The target was a DUF1885 domain-containing protein from Bacillaceae.

Target sequence: MSLRSYIRLQNQTISIEEVQKMIDDYRQSVQKTGKQLDYSYEEKAFPYSIFTPENQGSGECLYLSSKDPDYHLIRIGIGEEPIPGMKGDLSPYIEISLERNSTFADKGKANELAKYMAKKKQGDLQLFNGRIMHFHK

Starting minibinder sequence: DEIRLRLRFRLRDILSFLVDRFDLGISKKEIDDIPKRIVASFPSEEELIRFFRELLKAVERRVN

Predicted starting complex, target first:
């Protein structure tokens, strides 16, 4: 099982601000009880804080970190890669990365975030297990 | 209460991982519902915590 997952975005553009918005939207979507403003429920359903690096790459990645011992760290960044057969053209992607000490709960949350974002952008998702999911029409 | 809710969501995230890791035919609704039912099935928090610890050991052996 790889420590990285990728969402390939064909001919779409992507910014780290759009990625952060999708993560915020996901966080809201997992809040399902009748107490919409119950911080105990929200904190347990999405136990991460979003952190943006201050320096190099500040517009290119974010971290989901947790004080909960059952979770650790998820990194989400953007990049570009050459398109085979199209000289000079680059295809953007979102990268979701786990550390070697990631927990099973981190892995589950990372998979769900990856699927959520890939569905939202209708992208090609390469899962941590190497399988490819296609969300385009 | 707090412990049950915390373990419900931890179990949910672990189940989501296992569904992907082993390609299980479990629906998105079941990923939410099964942990809720598991947590509710234990008469005490102490018994739930023991179950969770044994589950983690079993998952680690199965994955590794």
């Amino acid at each position: 099982m790889s420590l990285r997952s990728y969402i390939r975005l064909q001919n779409q553009t992507i910014s780290i601000e759009e990625v952060q918005k999708m993560i915020d939207d996901y966080r809201q979507s997992v809040q399902k009880t009748g107490k919409q403003l119950d911080y105990s429920y929200e904190e347990k359903a999405f136990p991460y804080s979003i952190f943006t690096p201050e320096n190099q790459g500040s517009g290119e990645c974010l971290y989901l970190s947790s004080k909960d011992p059952d979770y650790h760290l998820i990194r989400i960044g953007i990049g570009e890669e050459p398109i085979p057969g199209m000289k000079g053209d680059l295809s953007p992607y979102i990268e979701i990365s786990l550390e070697r000490n990631s927990t099973f709960a981190d892995k589950g949350k990372a998979n769900e975030l990856a699927k959520y974002m890939a569905k939202k952008k209708q992208g090609d998702l390469q899962l941590f297990n190497g399988r490819i999911m296609h969300f385009h029409k | 209460d707090e412990i049950r809710l915390r373990l419900r969501f931890r179990l949910r995230d672990i189940l989501s991982f296992l569904v992907d890791r082993f390609d299980l035919g479990i629906s998105k609704k079941e990923i939410d519902d099964i942990p809720k039912r598991i947590v509710a099935s234990f008469p005490s928090e102490e018994e739930l915590i023991r179950f969770f610890r044994e589950l983690l050991k079993a998952v680690e052996r199965r994955v590794n």

All structures and effects reported here came from computational modelling of the interface, and none was measured.

In the first step of the computational screen, D32E/V59E was predicted to weaken binding greatly, and the starting design remained the current lead. Binder D32, in helix 2, had made no steady contact with the target, whereas V59, in helix 3, had rested against target F104. The variant could not be placed on the target with confidence. Putting a carboxylate beside an aromatic ring, in place of a nonpolar side chain, was the likelier cause, although the two swaps were not tested separately.

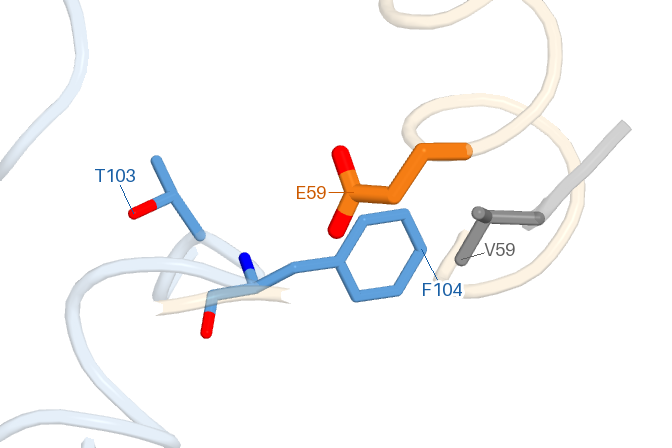
V59E near target T103 and F104, with the variant overlaid on the earlier pose, the old side chain in gray, the new one in orange and target residues in blue. In every panel, a dashed line is a polar contact in that particular model; only those that persist from model to model count as bonds in the text.

Adding F52Y to the binder was expected to make binding tighter, and this variant became the current lead. F52, in helix 3, had formed no lasting contact with the target. Tyrosine kept the ring and added a hydroxyl, and the new side chain both lay against and hydrogen-bonded to D70 in a target loop. Elsewhere, binder R6 lost its salt bridge to D70 and binder R21 came into contact with target M1. The new bond to D70 may have contributed to the gain, as a hydroxyl is a good donor for a carboxylate.

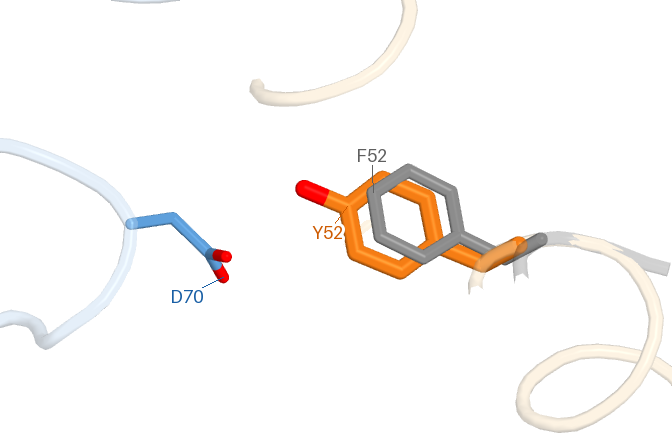
F52Y beside target D70.

For R12G/I31A, the predicted effect on binding was unfavorable, and neither swap was kept. Binder R12, in helix 1, had formed a salt bridge with target E112 while lying near the like charge of target K109. Glycine only grazed E112. Position 31, in helix 2, had no steady target contact as either isoleucine or alanine. The lost salt bridge and the poor helix propensity of glycine offered plausible explanations, but an effect of the smaller residue 31 on the binder's own fold could not be excluded.

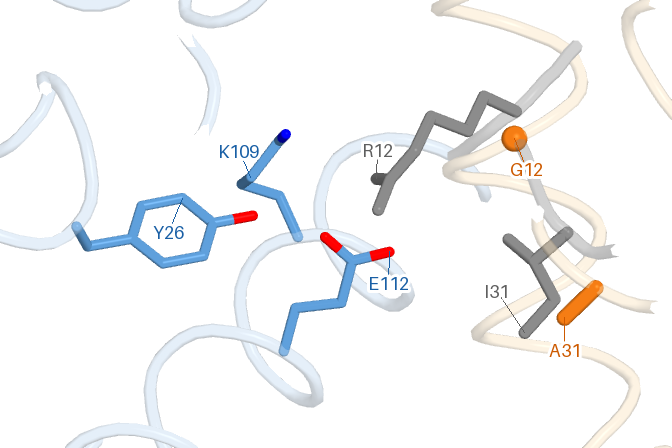
R12G/I31A with target Y26, K109 and E112.

With R10H in place, the target was predicted to be held far more weakly, so the swap was rejected. In the current lead, R10 reached from helix 1 to an acidic target loop, forming salt bridges with D68 and D70 and lying against D70 and Y71. The histidine variant had no reliable binding position. Histidine is shorter than arginine and mostly uncharged at neutral pH, so this single swap suggested that the loop needed a long, positively charged partner.

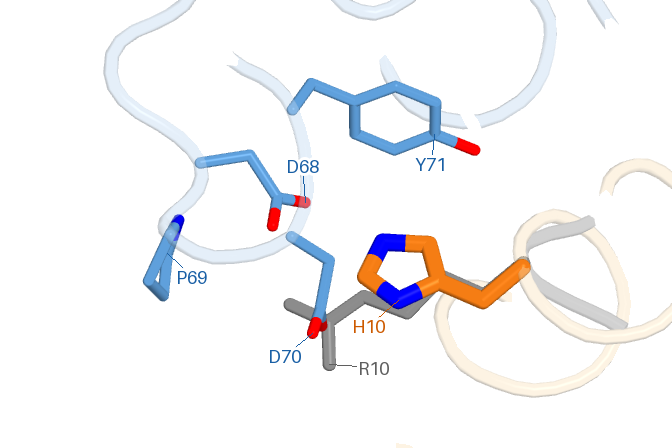
R10H by target D68, P69, D70 and Y71, with the variant overlaid on the earlier pose.

F9D/F17Y yielded a binder predicted to grip the target much less firmly than the current lead, and it was discarded. Both phenylalanines lay in binder helix 1, where F9 had sat against target Y41, K44 and A45, and F17 against target F104 and K107. No dependable complex emerged for the variant. Aspartate replaced a broad nonpolar ring with a short charged group, whereas tyrosine only added a hydroxyl. F9D therefore seemed the more disruptive swap, though this step could not establish that.

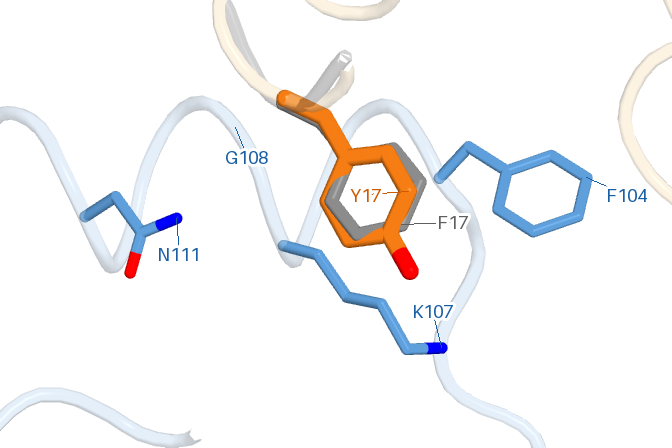
F17Y near target F104, K107, G108 and N111, with the variant overlaid on the earlier pose.

The F9H/F17L variant engaged the target far less strongly in the model than the current lead did, and it too was dropped. The same binder positions were affected, and the placement on the target was again uncertain. Histidine offered a smaller, more polar ring to target Y41, K44 and A45, while leucine kept a nonpolar side chain for target F104 but lacked a flat aromatic face. Poorer packing at either site, or at both, could have accounted for the result.

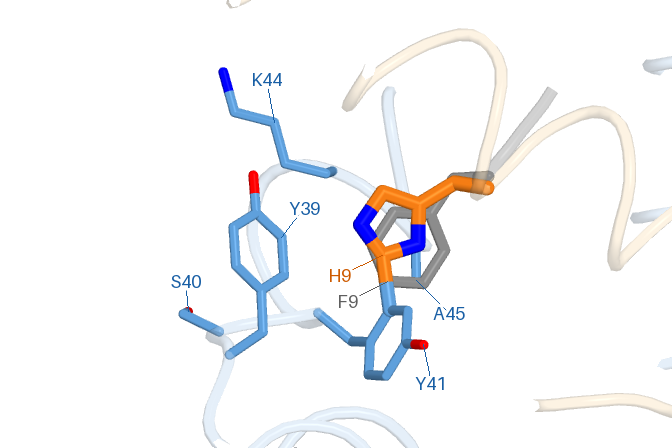
F9H with target Y39, S40, Y41, K44 and A45.

In the screen, E2A/F17K was predicted to weaken binding sharply, leaving the current lead unchanged. Binder E2, near the start of helix 1, had lain against target K44 and formed a salt bridge with it, and F17 had covered target F104 and K107. The variant adopted a different pose, in which neither A2 nor K17 made steady contact. Alanine could not pair with K44, and lysine would have brought a positive charge to a site containing an aromatic ring and another lysine. Either change might have displaced the binder.

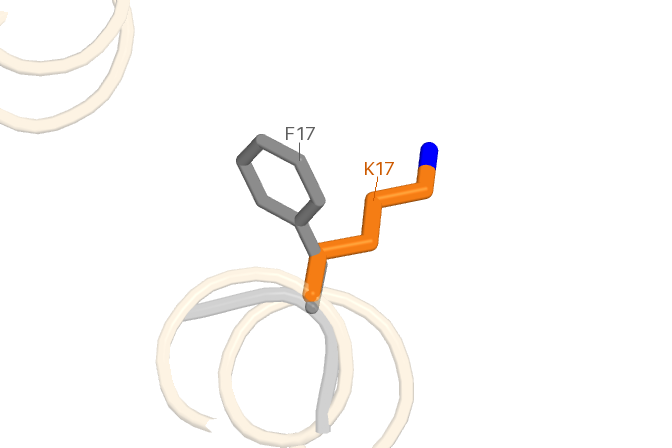
F17K with the earlier binder overlaid on the new pose, where no target residue lay close enough to be drawn.

Adding F9W/Y52G was expected to make binding much weaker, and the pair was not retained. The contacts of binder F9 with target Y41, K44 and A45, and of binder Y52 with target D70, gave way to a complex that could not be modelled with confidence. Tryptophan may have been too bulky for the site at position 9. Glycine removed the side chain at position 52 altogether and may also have destabilized helix 3. Their separate effects remained unknown.

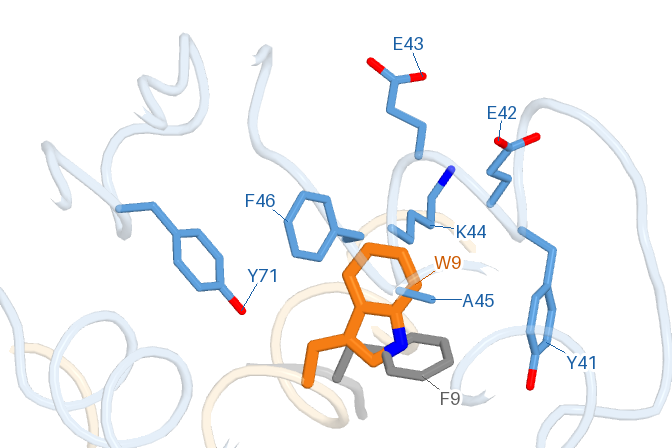
F9W among target Y41, K44, A45, F46 and Y71, with the variant overlaid on the earlier pose.

For S16R/R21E, the predicted effect was favorable, and both swaps passed into the current lead. Binder S16, in helix 1, had touched and hydrogen-bonded to target E112. Arginine instead lay over target G108, despite the nearby positive charge of target K115. Glycine leaves room on a helix surface, which the long arginine side chain may have filled. Binder position 21 contacted target M1 both before and after its charge was reversed. Target R131 also gained a backbone hydrogen bond with binder D20 and close contact with binder D23. The improvement could not be assigned to either swap alone.

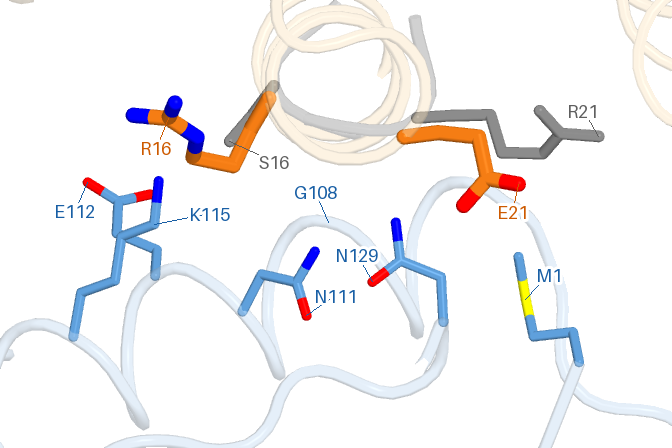
S16R/R21E with target M1, G108, N111, E112, K115 and N129.

With L5K/Y52R adopted, the target was expected to be held far more weakly, and the current lead stood. Binder L5, in helix 1, had nestled against target Y41 and K44, but lysine left these residues and only brushed target D38. R52 replaced the tyrosine's hydrogen bond to target D70 with a salt bridge. Binder E2 no longer rested on K44, and binder R8 lost a hydrogen bond to Y41. Because these losses clustered around position 5, a lysine placed near K44 was the more likely problem. The new salt bridge was not enough to offset the damage.

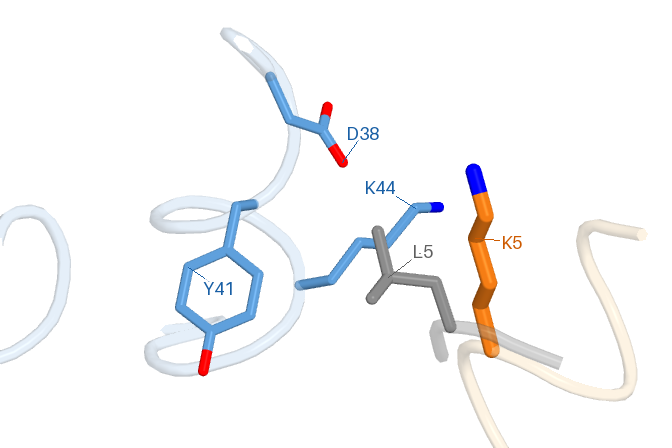
L5K with target D38, Y41 and K44.

R16D produced a binder predicted to grip the target much less firmly than the current lead, and arginine was kept. Aspartate turned the like-charge encounter with target K115 into a salt bridge, but it gave up the contact with target G108 and brought a negative charge close to target E112. Binder R8 also lost its hydrogen bond to target Y41, and binder D13 and D20 lost their packing against target Y71 and N111, respectively. Covering G108 and avoiding repulsion from E112 appeared to matter more here than pairing with K115.

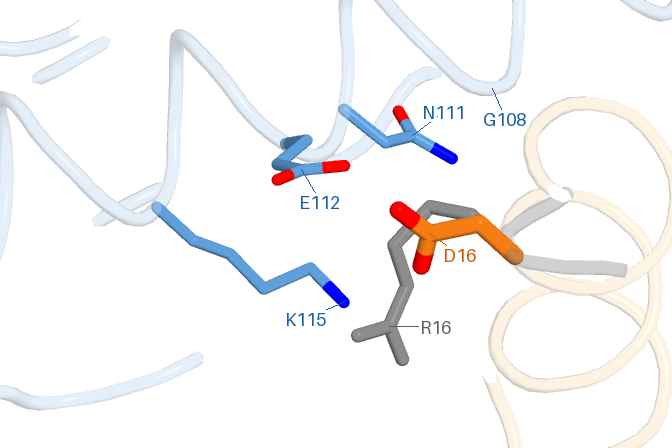
R16D with target G108, N111, E112 and K115.

The F9D variant engaged the target far less strongly in the model than the current lead did, and it was rejected. Where phenylalanine had fitted against target Y41, K44 and A45, aspartate made only glancing contact with target K44 and Y71. The disruption spread, as binder E2 and L5 lost their packing against K44 and binder Y52 lost its hydrogen bond to target D70, although binder E21 gained contact with target N129. This swap alone was thus sufficient for a large predicted loss, probably because a short, charged side chain could not fill the site.

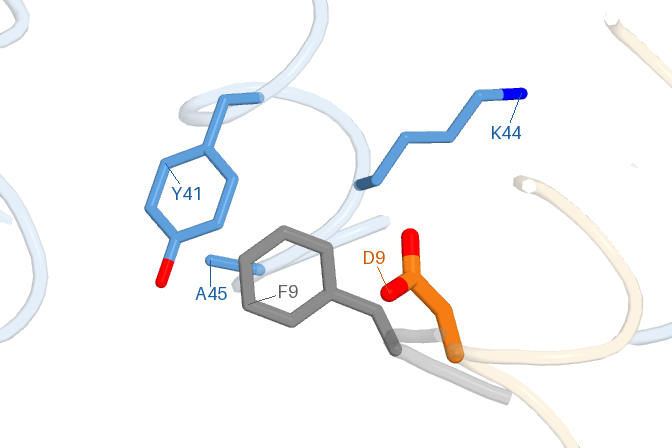
F9D with target Y41, K44 and A45.

In the screen, D1S/I14V was predicted to strengthen binding, and the variant became the current lead. Position 1, at the binder's N-terminus, made no steady target contact with either side chain. Position 14, in helix 1, sat against target F104 and A105 as both isoleucine and valine, so the smaller branched side chain still served this nonpolar patch. The only other change noted was the loss of the hydrogen bond between binder R8 and target Y41. The contacts did not explain the gain or show which swap produced it.

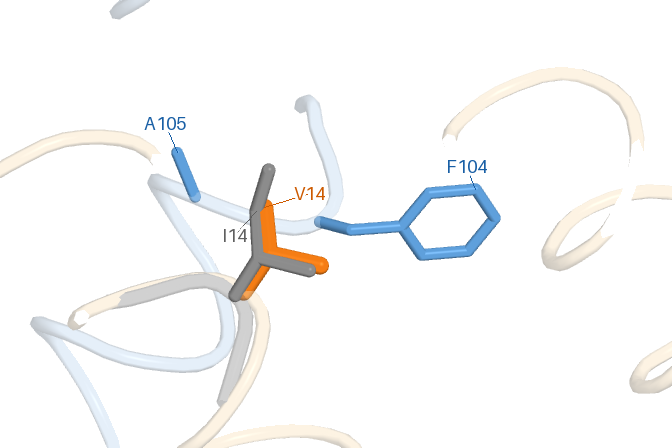
I14V against target F104 and A105.

Adding F9E/E60R was expected to make binding weaker, and neither swap was carried forward. Binder E9 kept contact with target K44 and A45 but lost target Y41. Binder position 60, in helix 3, lay against target F104 as either glutamate or arginine. The decline was smaller than with F9D, perhaps because the extra methylene of glutamate preserved some packing. The lost contact with Y41 was a plausible cause of the weakening, although E60R may have influenced the result in either direction.

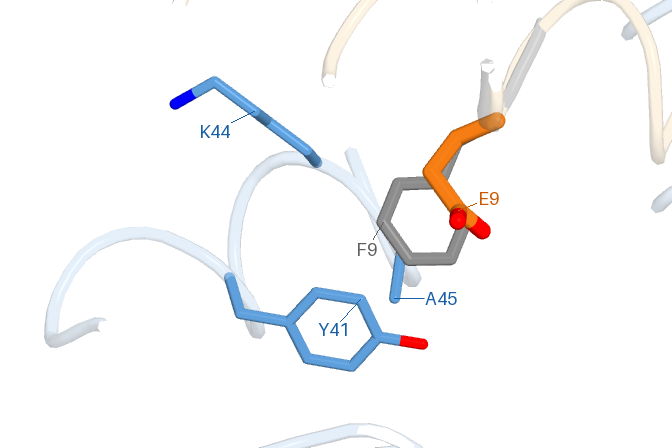
F9E with target Y41, K44 and A45.

For Y52M, the predicted effect was essentially neutral, and tyrosine stayed in the current lead. Methionine made no steady target contact, so both the hydrogen bond and the packing at target D70 disappeared. Binder R6 regained its salt bridge to D70 and was no longer close to the like charge of target K44, while binder R10 lost its salt bridge to target D68 and its contact with target Y71. These rearrangements may have balanced out. The tyrosine's hydrogen bond was evidently dispensable in this background, which cautioned against crediting it with the whole gain from F52Y.

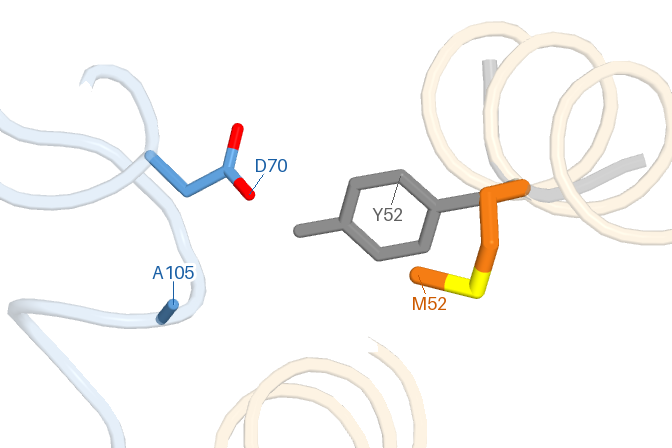
Y52M near target D70 and A105.

With V59I in place, the target was predicted to be held about as tightly as before, and the swap was not adopted. Both side chains at this position in binder helix 3 rested against target F104. The site appeared to accommodate an extra carbon without benefiting from it. Together with the large loss from the pair containing V59E, this was consistent with a preference for nonpolar character and some freedom in size.

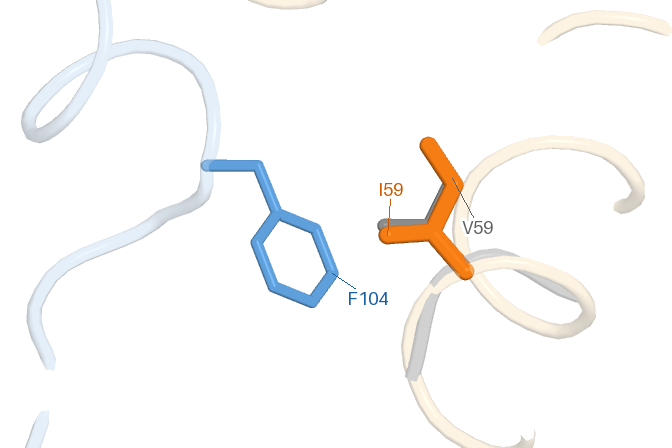
V59I against target F104.

R10F gave a binder predicted to grip the target far less firmly than the current lead, and it was set aside. Binder R10 had formed a salt bridge with target D68 and lain against target D70 and Y71. Phenylalanine touched D70 and target A105 but could not form the salt bridge, and the pose shifted. Binder E2 lost its packing and salt bridge with target K44, and binder D20 no longer rested on target N111. As with histidine, a ring was a poor substitute, suggesting that arginine's charge and reach helped to position the whole helix.

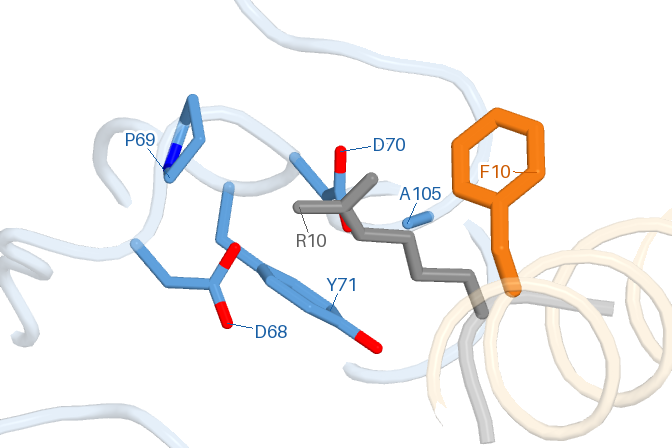
R10F with target D68, P69, D70, Y71 and A105.

The F9L/F17W variant engaged the target less strongly in the model than the current lead did, and it was not kept. Binder L9 retained the contacts with target Y41, K44 and A45. Binder W17 still lay against target F104 and K107 but lost the contact that F17 had by then made with target M1. The salt bridge from binder R6 to target D68 also disappeared. Both side chains remained largely nonpolar, which may explain why the loss was not greater, but at least one probably fitted its site less well than phenylalanine.

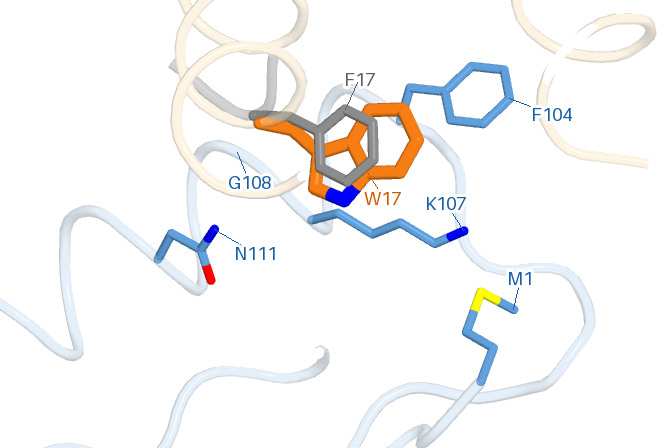
F17W with target M1, F104, K107, G108 and N111.

In the screen, F9Y/D23Y was predicted to leave binding about unchanged, and the current lead was retained. Binder Y9 preserved the packing against target Y41, K44 and A45 and added a hydrogen bond to Y41. In the binder loop after helix 1, Y23 stayed against target R131 but lacked the salt bridge that D23 had formed. Binder K28 came near the like charge of target K119, and binder D20 lost its packing on target N111. Tyrosine appeared to be tolerated at position 9, although a gain from one swap could have masked a loss from the other.

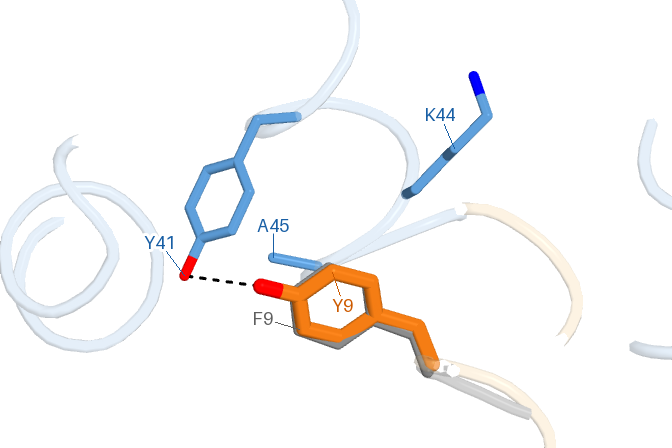
F9Y with target Y41, K44 and A45.

The best design overall carried D1S/I14V/S16R/R21E/F52Y. It was predicted to bind far more strongly than the starting design, and its interface was modelled with confidence.

Final sequence: SEIRLRLRFRLRDVLRFLVDEFDLGISKKEIDDIPKRIVASFPSEEELIRFYRELLKAVERRVN

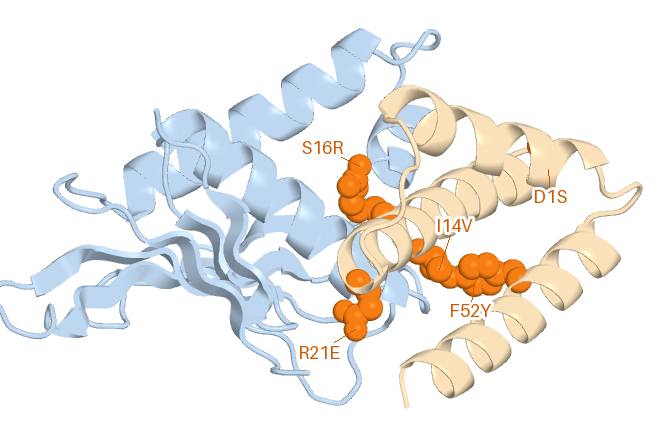
The whole final complex, with the target in pale blue, the binder in pale orange and the side chains that differ from the start as orange spheres.

Taken together, the predictions favored an interface carried mainly by binder helix 1, with support from helix 3. The clearest requirements, each backed by a single swap, lay at binder positions 9, 10 and 16. Position 9 was best served by phenylalanine, or possibly tyrosine, against target Y41, K44 and A45. Position 10 called for arginine at the acidic loop containing target D68 and D70. At position 16, a long arginine over target G108 was much preferred to aspartate.

The favored design also placed nonpolar binder residues on the target's exposed rings, with L5 against Y41, and V14, F17 and valine or isoleucine at position 59 against F104. Tyrosine and methionine served about equally at binder position 52. Around these sites, binder E2, R6, R12, D13, D20 and D23 formed salt bridges with target K44, D68, E112, K109, K115 and R131, respectively, though none of these was tested alone.

The predictions argued against acidic side chains at binder position 9, aspartate at 16 and rings in place of R10. Less certainly, since the evidence came from paired swaps, they also disfavored charges at positions 5, 17 and 59 and glycine at 12 and 52. A new salt bridge did not rescue variants that gave up close packing on this target.